Mutating an antibody Fv against an archaeal DUF1805 protein

The target was a DUF1805 domain-containing protein from a Candidatus Bathyarchaeota archaeon: MFEIDKFHIKGKSFQGVKVTLPDLPPLILIKGDRGFVMCGYLNLEVAEKLEATAAIVSGVNNFDDVLNAKIKSATTKANELGLEPGKVVKEVIENLNY

The starting Fv was: VH: EVQLVQSGAEVKKPGASVKVSCKASGYTFLGYDMYWVRQAPGQGLEWIGEIGPFPLFTNFNEKFKSRATLTVDTSTSTAYLELSSLRSEDTAVYYCARGNTLDYWGQGTLVTVSS VL: DIQMTQSPSSLSASVGDRVTITCKASQNIYSYLAWFQQKPGKAPKGLIYSADKLESGVPSRFSGSGSGTDFTLTISSLQPEDFATYYCQQYYTWTDTFGQGTKVEIK

Predicted structure:
């Protein structure tokens, strides 16, 4: 199952993508204009080498889970935008849009 | 149905270590973080830390960081708390709870530390 | 660390009374607050999350309110099974913290 949805947070638009996987946690992310927040399938080492603005969250099964999760780790560029470990995604995700 | 079943009560001497297990069933283990919380007799709840099984992350209350180890075994859907250098004030009931909202809790494991 | 201070530490009330318990955070936690009920010898049970949202299966006589630093749990009509200790918990920061608890005794 594929789910695509849009969210408005503090007047800015974001897109979510969720892919249900057999007997596994879903692949799930929420993206803005400048970067994204993703579940545990994200390889942060690769994302860092690509100079991505990316943050990883854990224990998420739907878009609301992602928004309410605390960031576990993030690339250098994501940290520079305030997407830092320990921050709640919903409170900082606006920084992924211009 | 979601269940968290913890290992049995332990009696330890000061300076020893204890390892408490928490076996999860009824949900996708990798999809949820696990919290560890303790409660000393007649006292309130104290957060020890959390572990995310996917990706693997740990986060600790600073009070316990030097003595606590959190691990998971995804093949058995089991989380573990190990607490070392035990003192009498570590006597408590130790709980695991399924993360984010702490919606499901284990039955608790009494650890008694006495000479 | 964020300190959570509950008031009162204990209270006695009669069946049918309206009971109010407060929880104060030492700094802004927005609405990242939960309430738990614990009966003697049992594990805690979640009641409220996100300050005002009921957990599944929780009776509607329980409600939560507040944001920022000041939060309230209300039991609109106390029942005999509501004898318990109630804890608030903030989950906004890395270090989650619990309030010290409020014991509700039935007269």

The site ran from a largely nonpolar loop patch (L24, P25, G40, Y41), past S58, G59 and N61, to the lysines K70 and K72 and on to V88 and E91. Binder residues carry VH or VL, unprefixed residues are the target's, and numbering is sequential along each chain. Every structure and change in binding described here was computed, not measured. Each mutant was built on the best design so far, the incumbent, and compared with it.

1. In VH G31L + D33H + F54Y, the glycine had made a backbone hydrogen bond to N61, and the aspartate had bonded to S58 and paired with K72. The phenylalanine had lain against P25, G40 and Y41, its backbone bonded to S58. With these mutations, predicted affinity fell steeply. The mutant could not be placed reliably on the target, so its contacts offered no explanation, though losing the charge opposite K72 may have contributed.

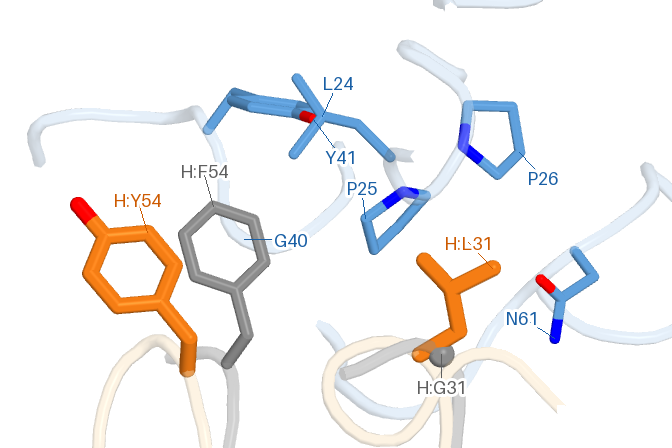
VH F54Y + G31L laid onto the earlier design's pose near P25, G40, Y41 and N61, with old side chains gray, new ones orange and target residues blue. Each close-up shows one of several predicted models, with close polar atoms joined by dashes; the text counts only contacts that most of the models share.

2. VH T28I + VH N100Q + VL Y30K changed a threonine resting on L24 and P25, an asparagine bonded to the G59 backbone, and a tyrosine lying against E91. Here modelled binding got better, and the mutant became the incumbent. VH I28 kept the same neighbours, VH Q100 held G59 while reaching the D65 backbone and A69, and VL K30 formed a salt bridge with E91. A greasier contact, a longer amide and a complementary charge could each have helped.

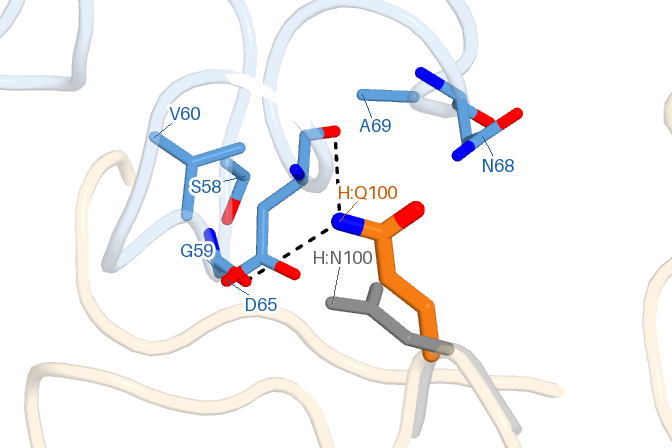
VH N100Q beside G59, D65, N68 and A69.

3. VL Y32K + W94D replaced a tyrosine that touched V88 and hydrogen-bonded to E91, and a tryptophan that covered K72, P85 and G86. The predicted interface was far worse than the incumbent's. No trustworthy pose emerged. Although each new charge looked complementary to a nearby target residue, it probably could not replace the packing of a broad ring.

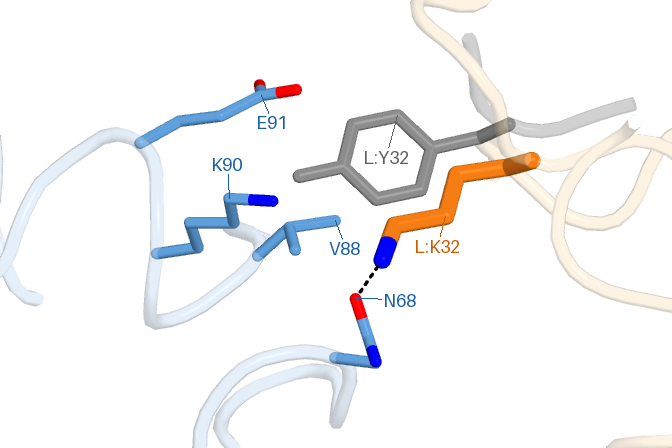
VL Y32K with N68, V88, K90 and E91.

4. VH G52L + VL Y32L + VL D96E altered a glycine that grazed S58, the same tyrosine on V88 and E91, and an aspartate paired with K70. The calculations indicated that this set strongly disfavored complex formation. The binding geometry was left uncertain. Crowding near S58, loss of the tyrosine's hydrogen bond and a displaced carboxylate were all possible causes.

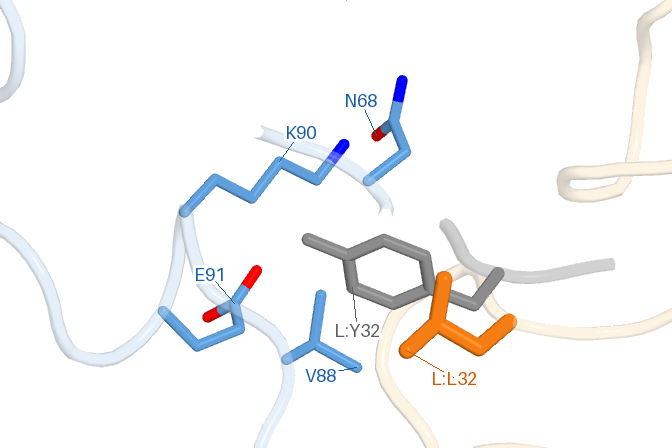
VL Y32L with N68, V88, K90 and E91.

5. VH F54V + F57L exchanged two rings for smaller aliphatic groups, the first over P25, G40 and Y41, the second against S58 and K72. Through this change, expected affinity dropped sharply. There was no dependable model of the complex, but the result suggested that hydrophobicity without the size and flat face of a ring was insufficient at one or both positions.

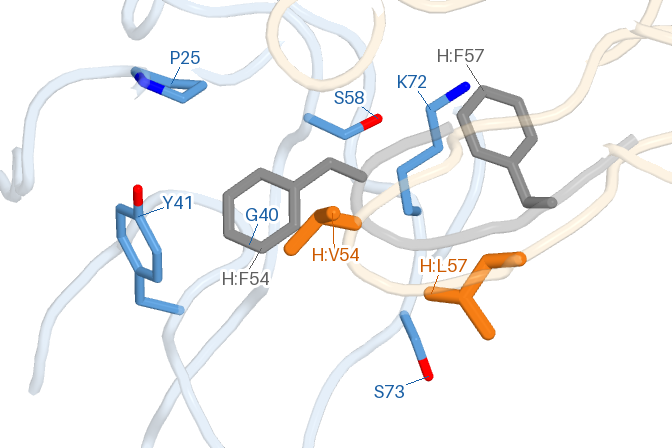
VH F54V + F57L among P25, G40, Y41, S58 and K72.

6. VH D33L + F54W removed the aspartate's hydrogen bond to S58 and enlarged the ring on P25, G40 and Y41. For this pair, computed binding got much worse. VH L33 sat against S58 and G59, while VH W54 kept G40 and the backbone bond to S58 but left P25 and Y41. VH Q100 also lost its bond to G59. The leucine probably left polar groups unsatisfied, and the indole seemed to fit the patch poorly.

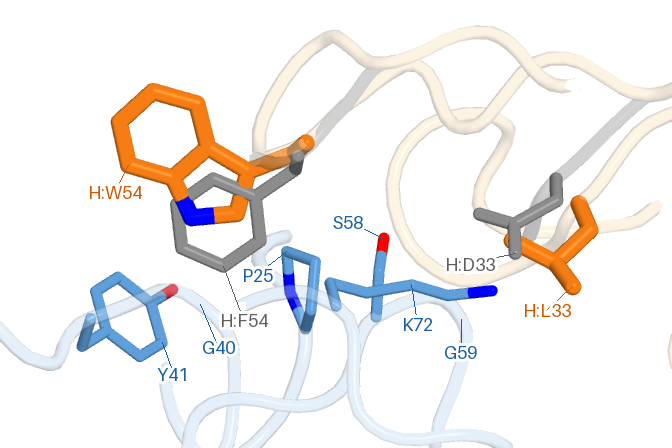
VH F54W + D33L near P25, G40, Y41, S58 and G59.

7. VH G31Q + P55A changed the glycine whose backbone bonded to N61 and a proline nestled against I56 and S58. The interface was predicted to be much poorer than the incumbent's. With no convincing pose to inspect, the cause stayed open: glutamine may have been too long, or the loop may have needed the proline's rigidity and packing.

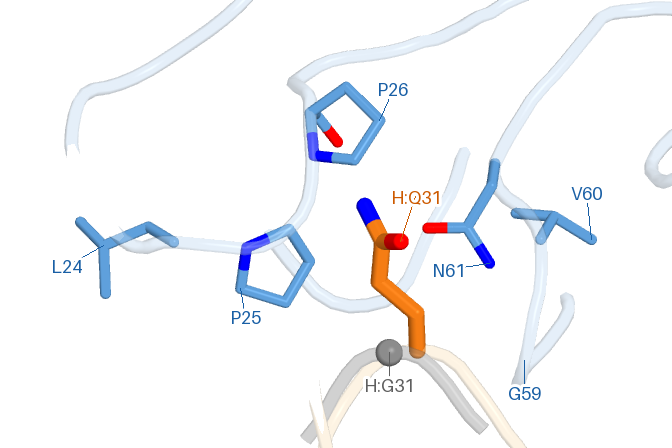
VH G31Q laid onto the earlier design's pose near P25, P26 and N61.

8. VH L30I + VH P55F + VL Y32W involved a leucine touching P25, the proline on I56 and S58, and the tyrosine on V88 and E91. In the calculations, these mutations weighed heavily against complex formation. The Fv found no well-defined placement. The larger rings may not have fitted, and tryptophan lacked the hydroxyl that tyrosine could offer E91.

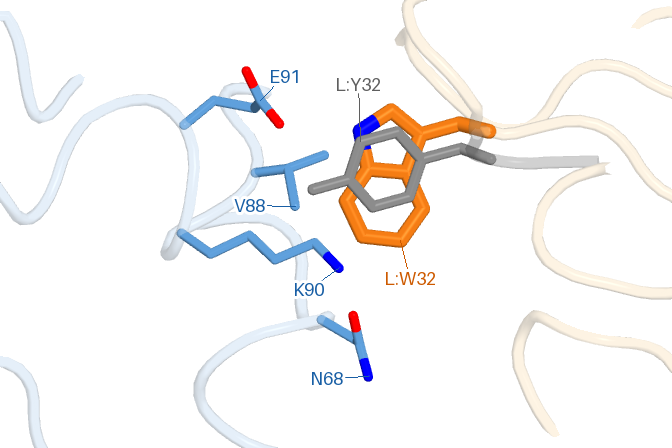
VL Y32W with N68, V88, K90 and E91.

9. VH G52A + VL E55Q added a methyl group to the glycine skimming S58 and neutralized a glutamate with no persistent target contact. Predicted affinity rose, and both mutations were carried forward. Neither new residue engaged the target more than before, but elsewhere VH D33 regained its salt bridge with K72, VH P55 reached G40, and VH Q100 bonded to the N68 backbone. In exchange, VH Q100 let go of G59 and A69, and VH F54 lost its backbone bond to S58. The loops may have settled differently, although the local contacts did not explain the gain.

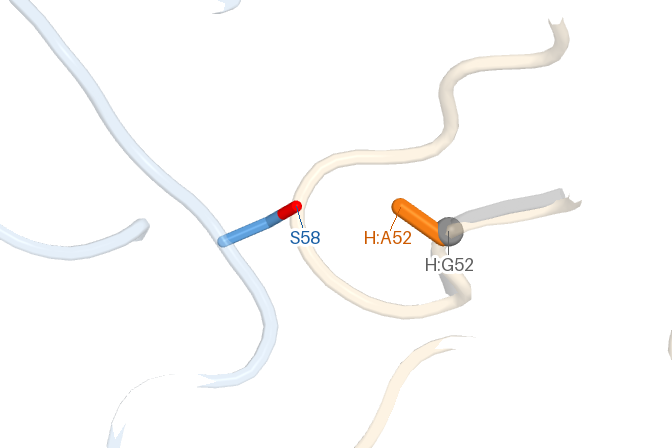
VH G52A beside S58.

10. VL Y91R + T93M replaced a tyrosine whose backbone bonded to K70 and a threonine that only brushed that lysine. This time modelled binding got worse, and the incumbent stayed. Both new residues made backbone hydrogen bonds to K70, but VH Q100 lost its bond to N68. That loss, or an arginine's positive charge near the lysine, may have outweighed the added contact.

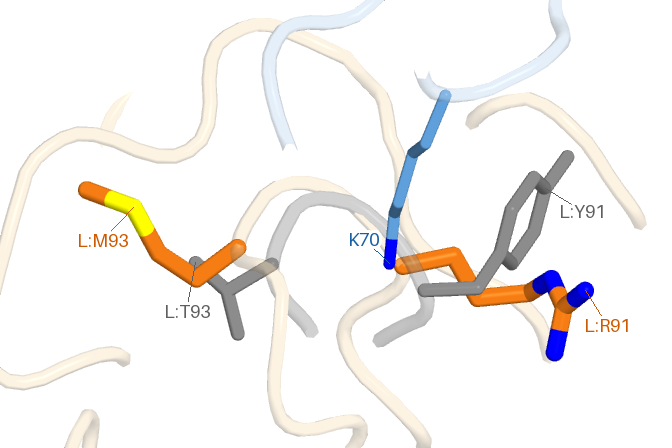
VL Y91R + T93M beside K70.

11. VH D33Q + VL Y92D changed the aspartate that now engaged S58, the G59 backbone and K72, along with a tyrosine resting on V88. The computed interface came out far behind the incumbent's. No reliable contacts could be read from it. Giving up a salt bridge and putting a carboxylate beside a valine were both plausible costs.

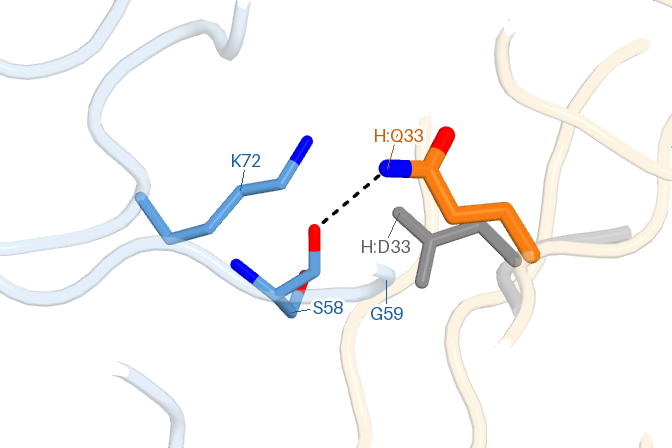
VH D33Q with S58, G59 and K72.

12. VH I28F + F57W enlarged the isoleucine on L24 and P25 and the phenylalanine on K72. The calculations indicated that the pair made complex formation much less favorable. VH F28 touched D23 instead of its former partners, while VH W57 stayed on K72. Leaving the nonpolar patch was the more visible liability, though the tryptophan could also have hurt.

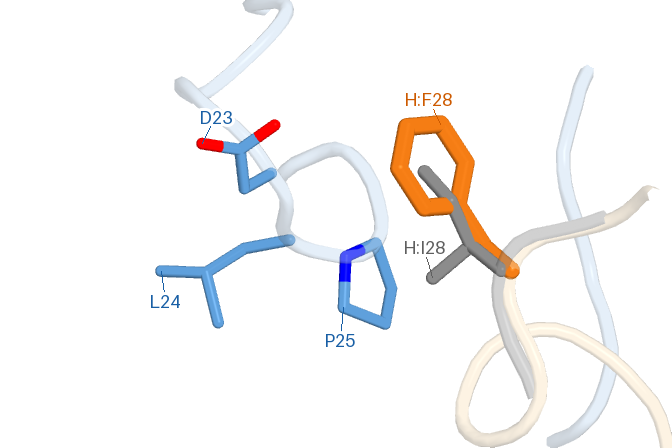
VH I28F with D23, L24 and P25.

13. VH I28W + F54Y again replaced the isoleucine on L24 and P25, and added a hydroxyl to the ring lying on G40 and Y41. So modified, the Fv fell a long way in predicted affinity. VH W28 retained only P25, and VH Y54 kept the ring's contacts, but VH Y32 no longer packed against N61, nor VH D33 against S58. The extra bulk may have eased CDR-H1 away from the surface.

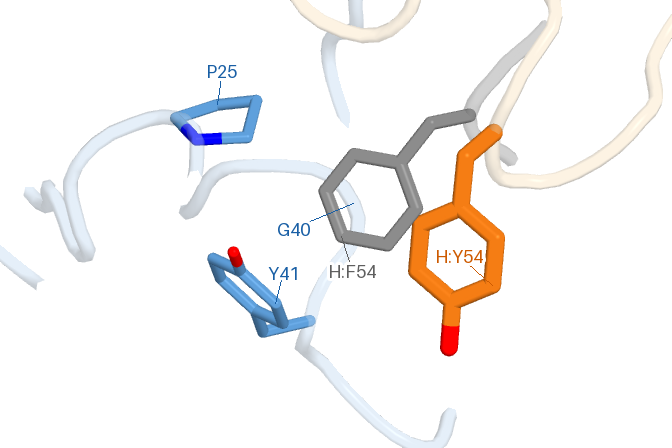
VH F54Y with P25, G40 and Y41.

14. VH G31S + L102K changed the glycine bonded through its backbone to N61 and a leucine with no lasting target contact. With this pair, computed binding improved, and the mutant took over as incumbent. VH S31 preserved the backbone bond and added a side-chain hydrogen bond to N61, while VH K102 still had no consistent partner. The small hydroxyl was the likelier explanation, but an indirect effect of the lysine could not be excluded.

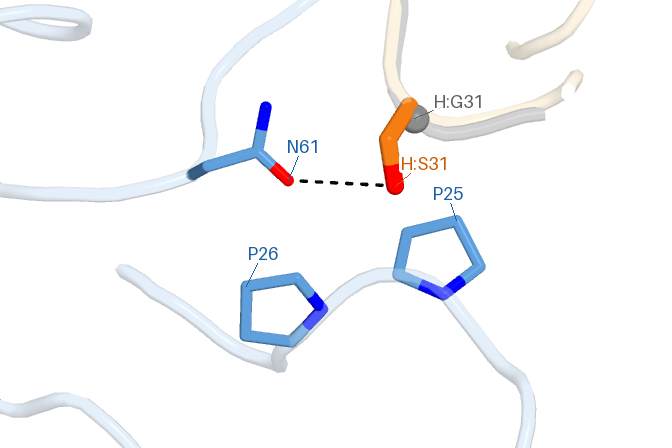
VH G31S with P25, P26 and N61.

15. VH S31T + VH F54Q + VL Y92R altered the serine on N61, the phenylalanine on P25, G40 and Y41, and the tyrosine on V88. The modelled interface was far weaker than the incumbent's. Its geometry remained unresolved. Replacing rings with polar chains on nonpolar surfaces probably cost packing, and the threonine's effect could not be separated out.

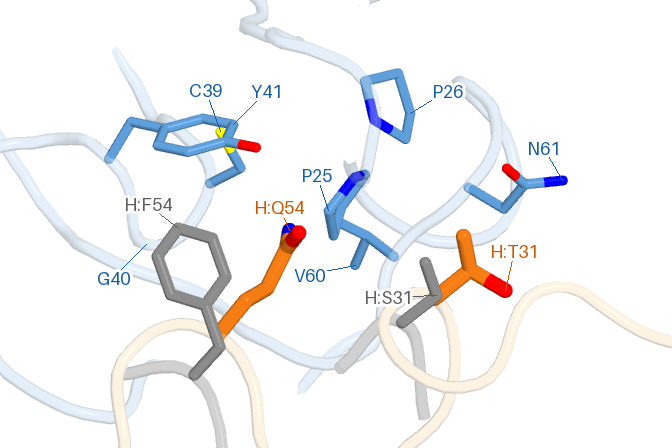
VH S31T + F54Q near P25, G40, Y41 and N61.

The best design was mutant 14, carrying VH T28I + G31S + G52A + N100Q + L102K and VL Y30K + E55Q. It had a confidently modelled interface and was predicted to bind far better than the starting Fv: VH: EVQLVQSGAEVKKPGASVKVSCKASGYIFLSYDMYWVRQAPGQGLEWIGEIAPFPLFTNFNEKFKSRATLTVDTSTSTAYLELSSLRSEDTAVYYCARGQTKDYWGQGTLVTVSS VL: DIQMTQSPSSLSASVGDRVTITCKASQNIKSYLAWFQQKPGKAPKGLIYSADKLQSGVPSRFSGSGSGTDFTLTISSLQPEDFATYYCQQYYTWTDTFGQGTKVEIK

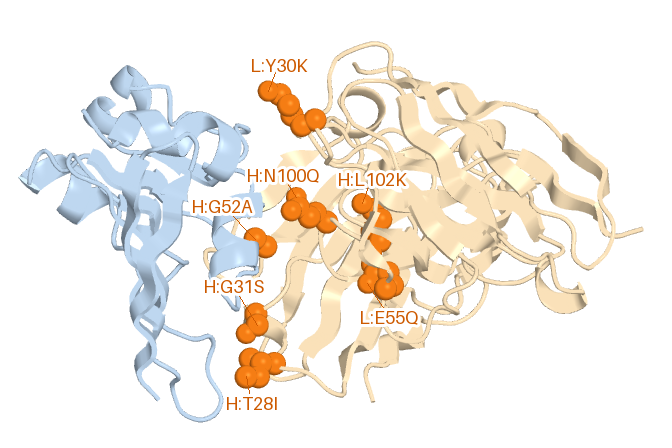
The whole final complex, with the target pale blue, the binder pale orange and side chains that differ from the start as orange spheres.

Because mutations always came in groups, the preferences of single positions remained inferences. On the nonpolar patch, the predictions favored aliphatic side chains at VH 28 and 30 and phenylalanine at VH 54. They also favored keeping VH P55 against I56 and S58, VH F57 against K72, and the rings of VL Y32, VL Y92 and VL W94 over the stretch from P85 to E91.

On the polar surface, they favored acids at VH 33 and 50 facing K72, lysine at VL 30 facing E91, serine at VH 31 for N61, and glutamine at VH 100 reaching N68 and K70. Near S58, VH 52 appeared to have room for alanine but perhaps not leucine. The predictions argued against aromatics at VH 28, long side chains at VH 31, removing the VH D33 carboxylate, adding positive charge near K70, and replacing VH F54 or VL Y32, even with another ring.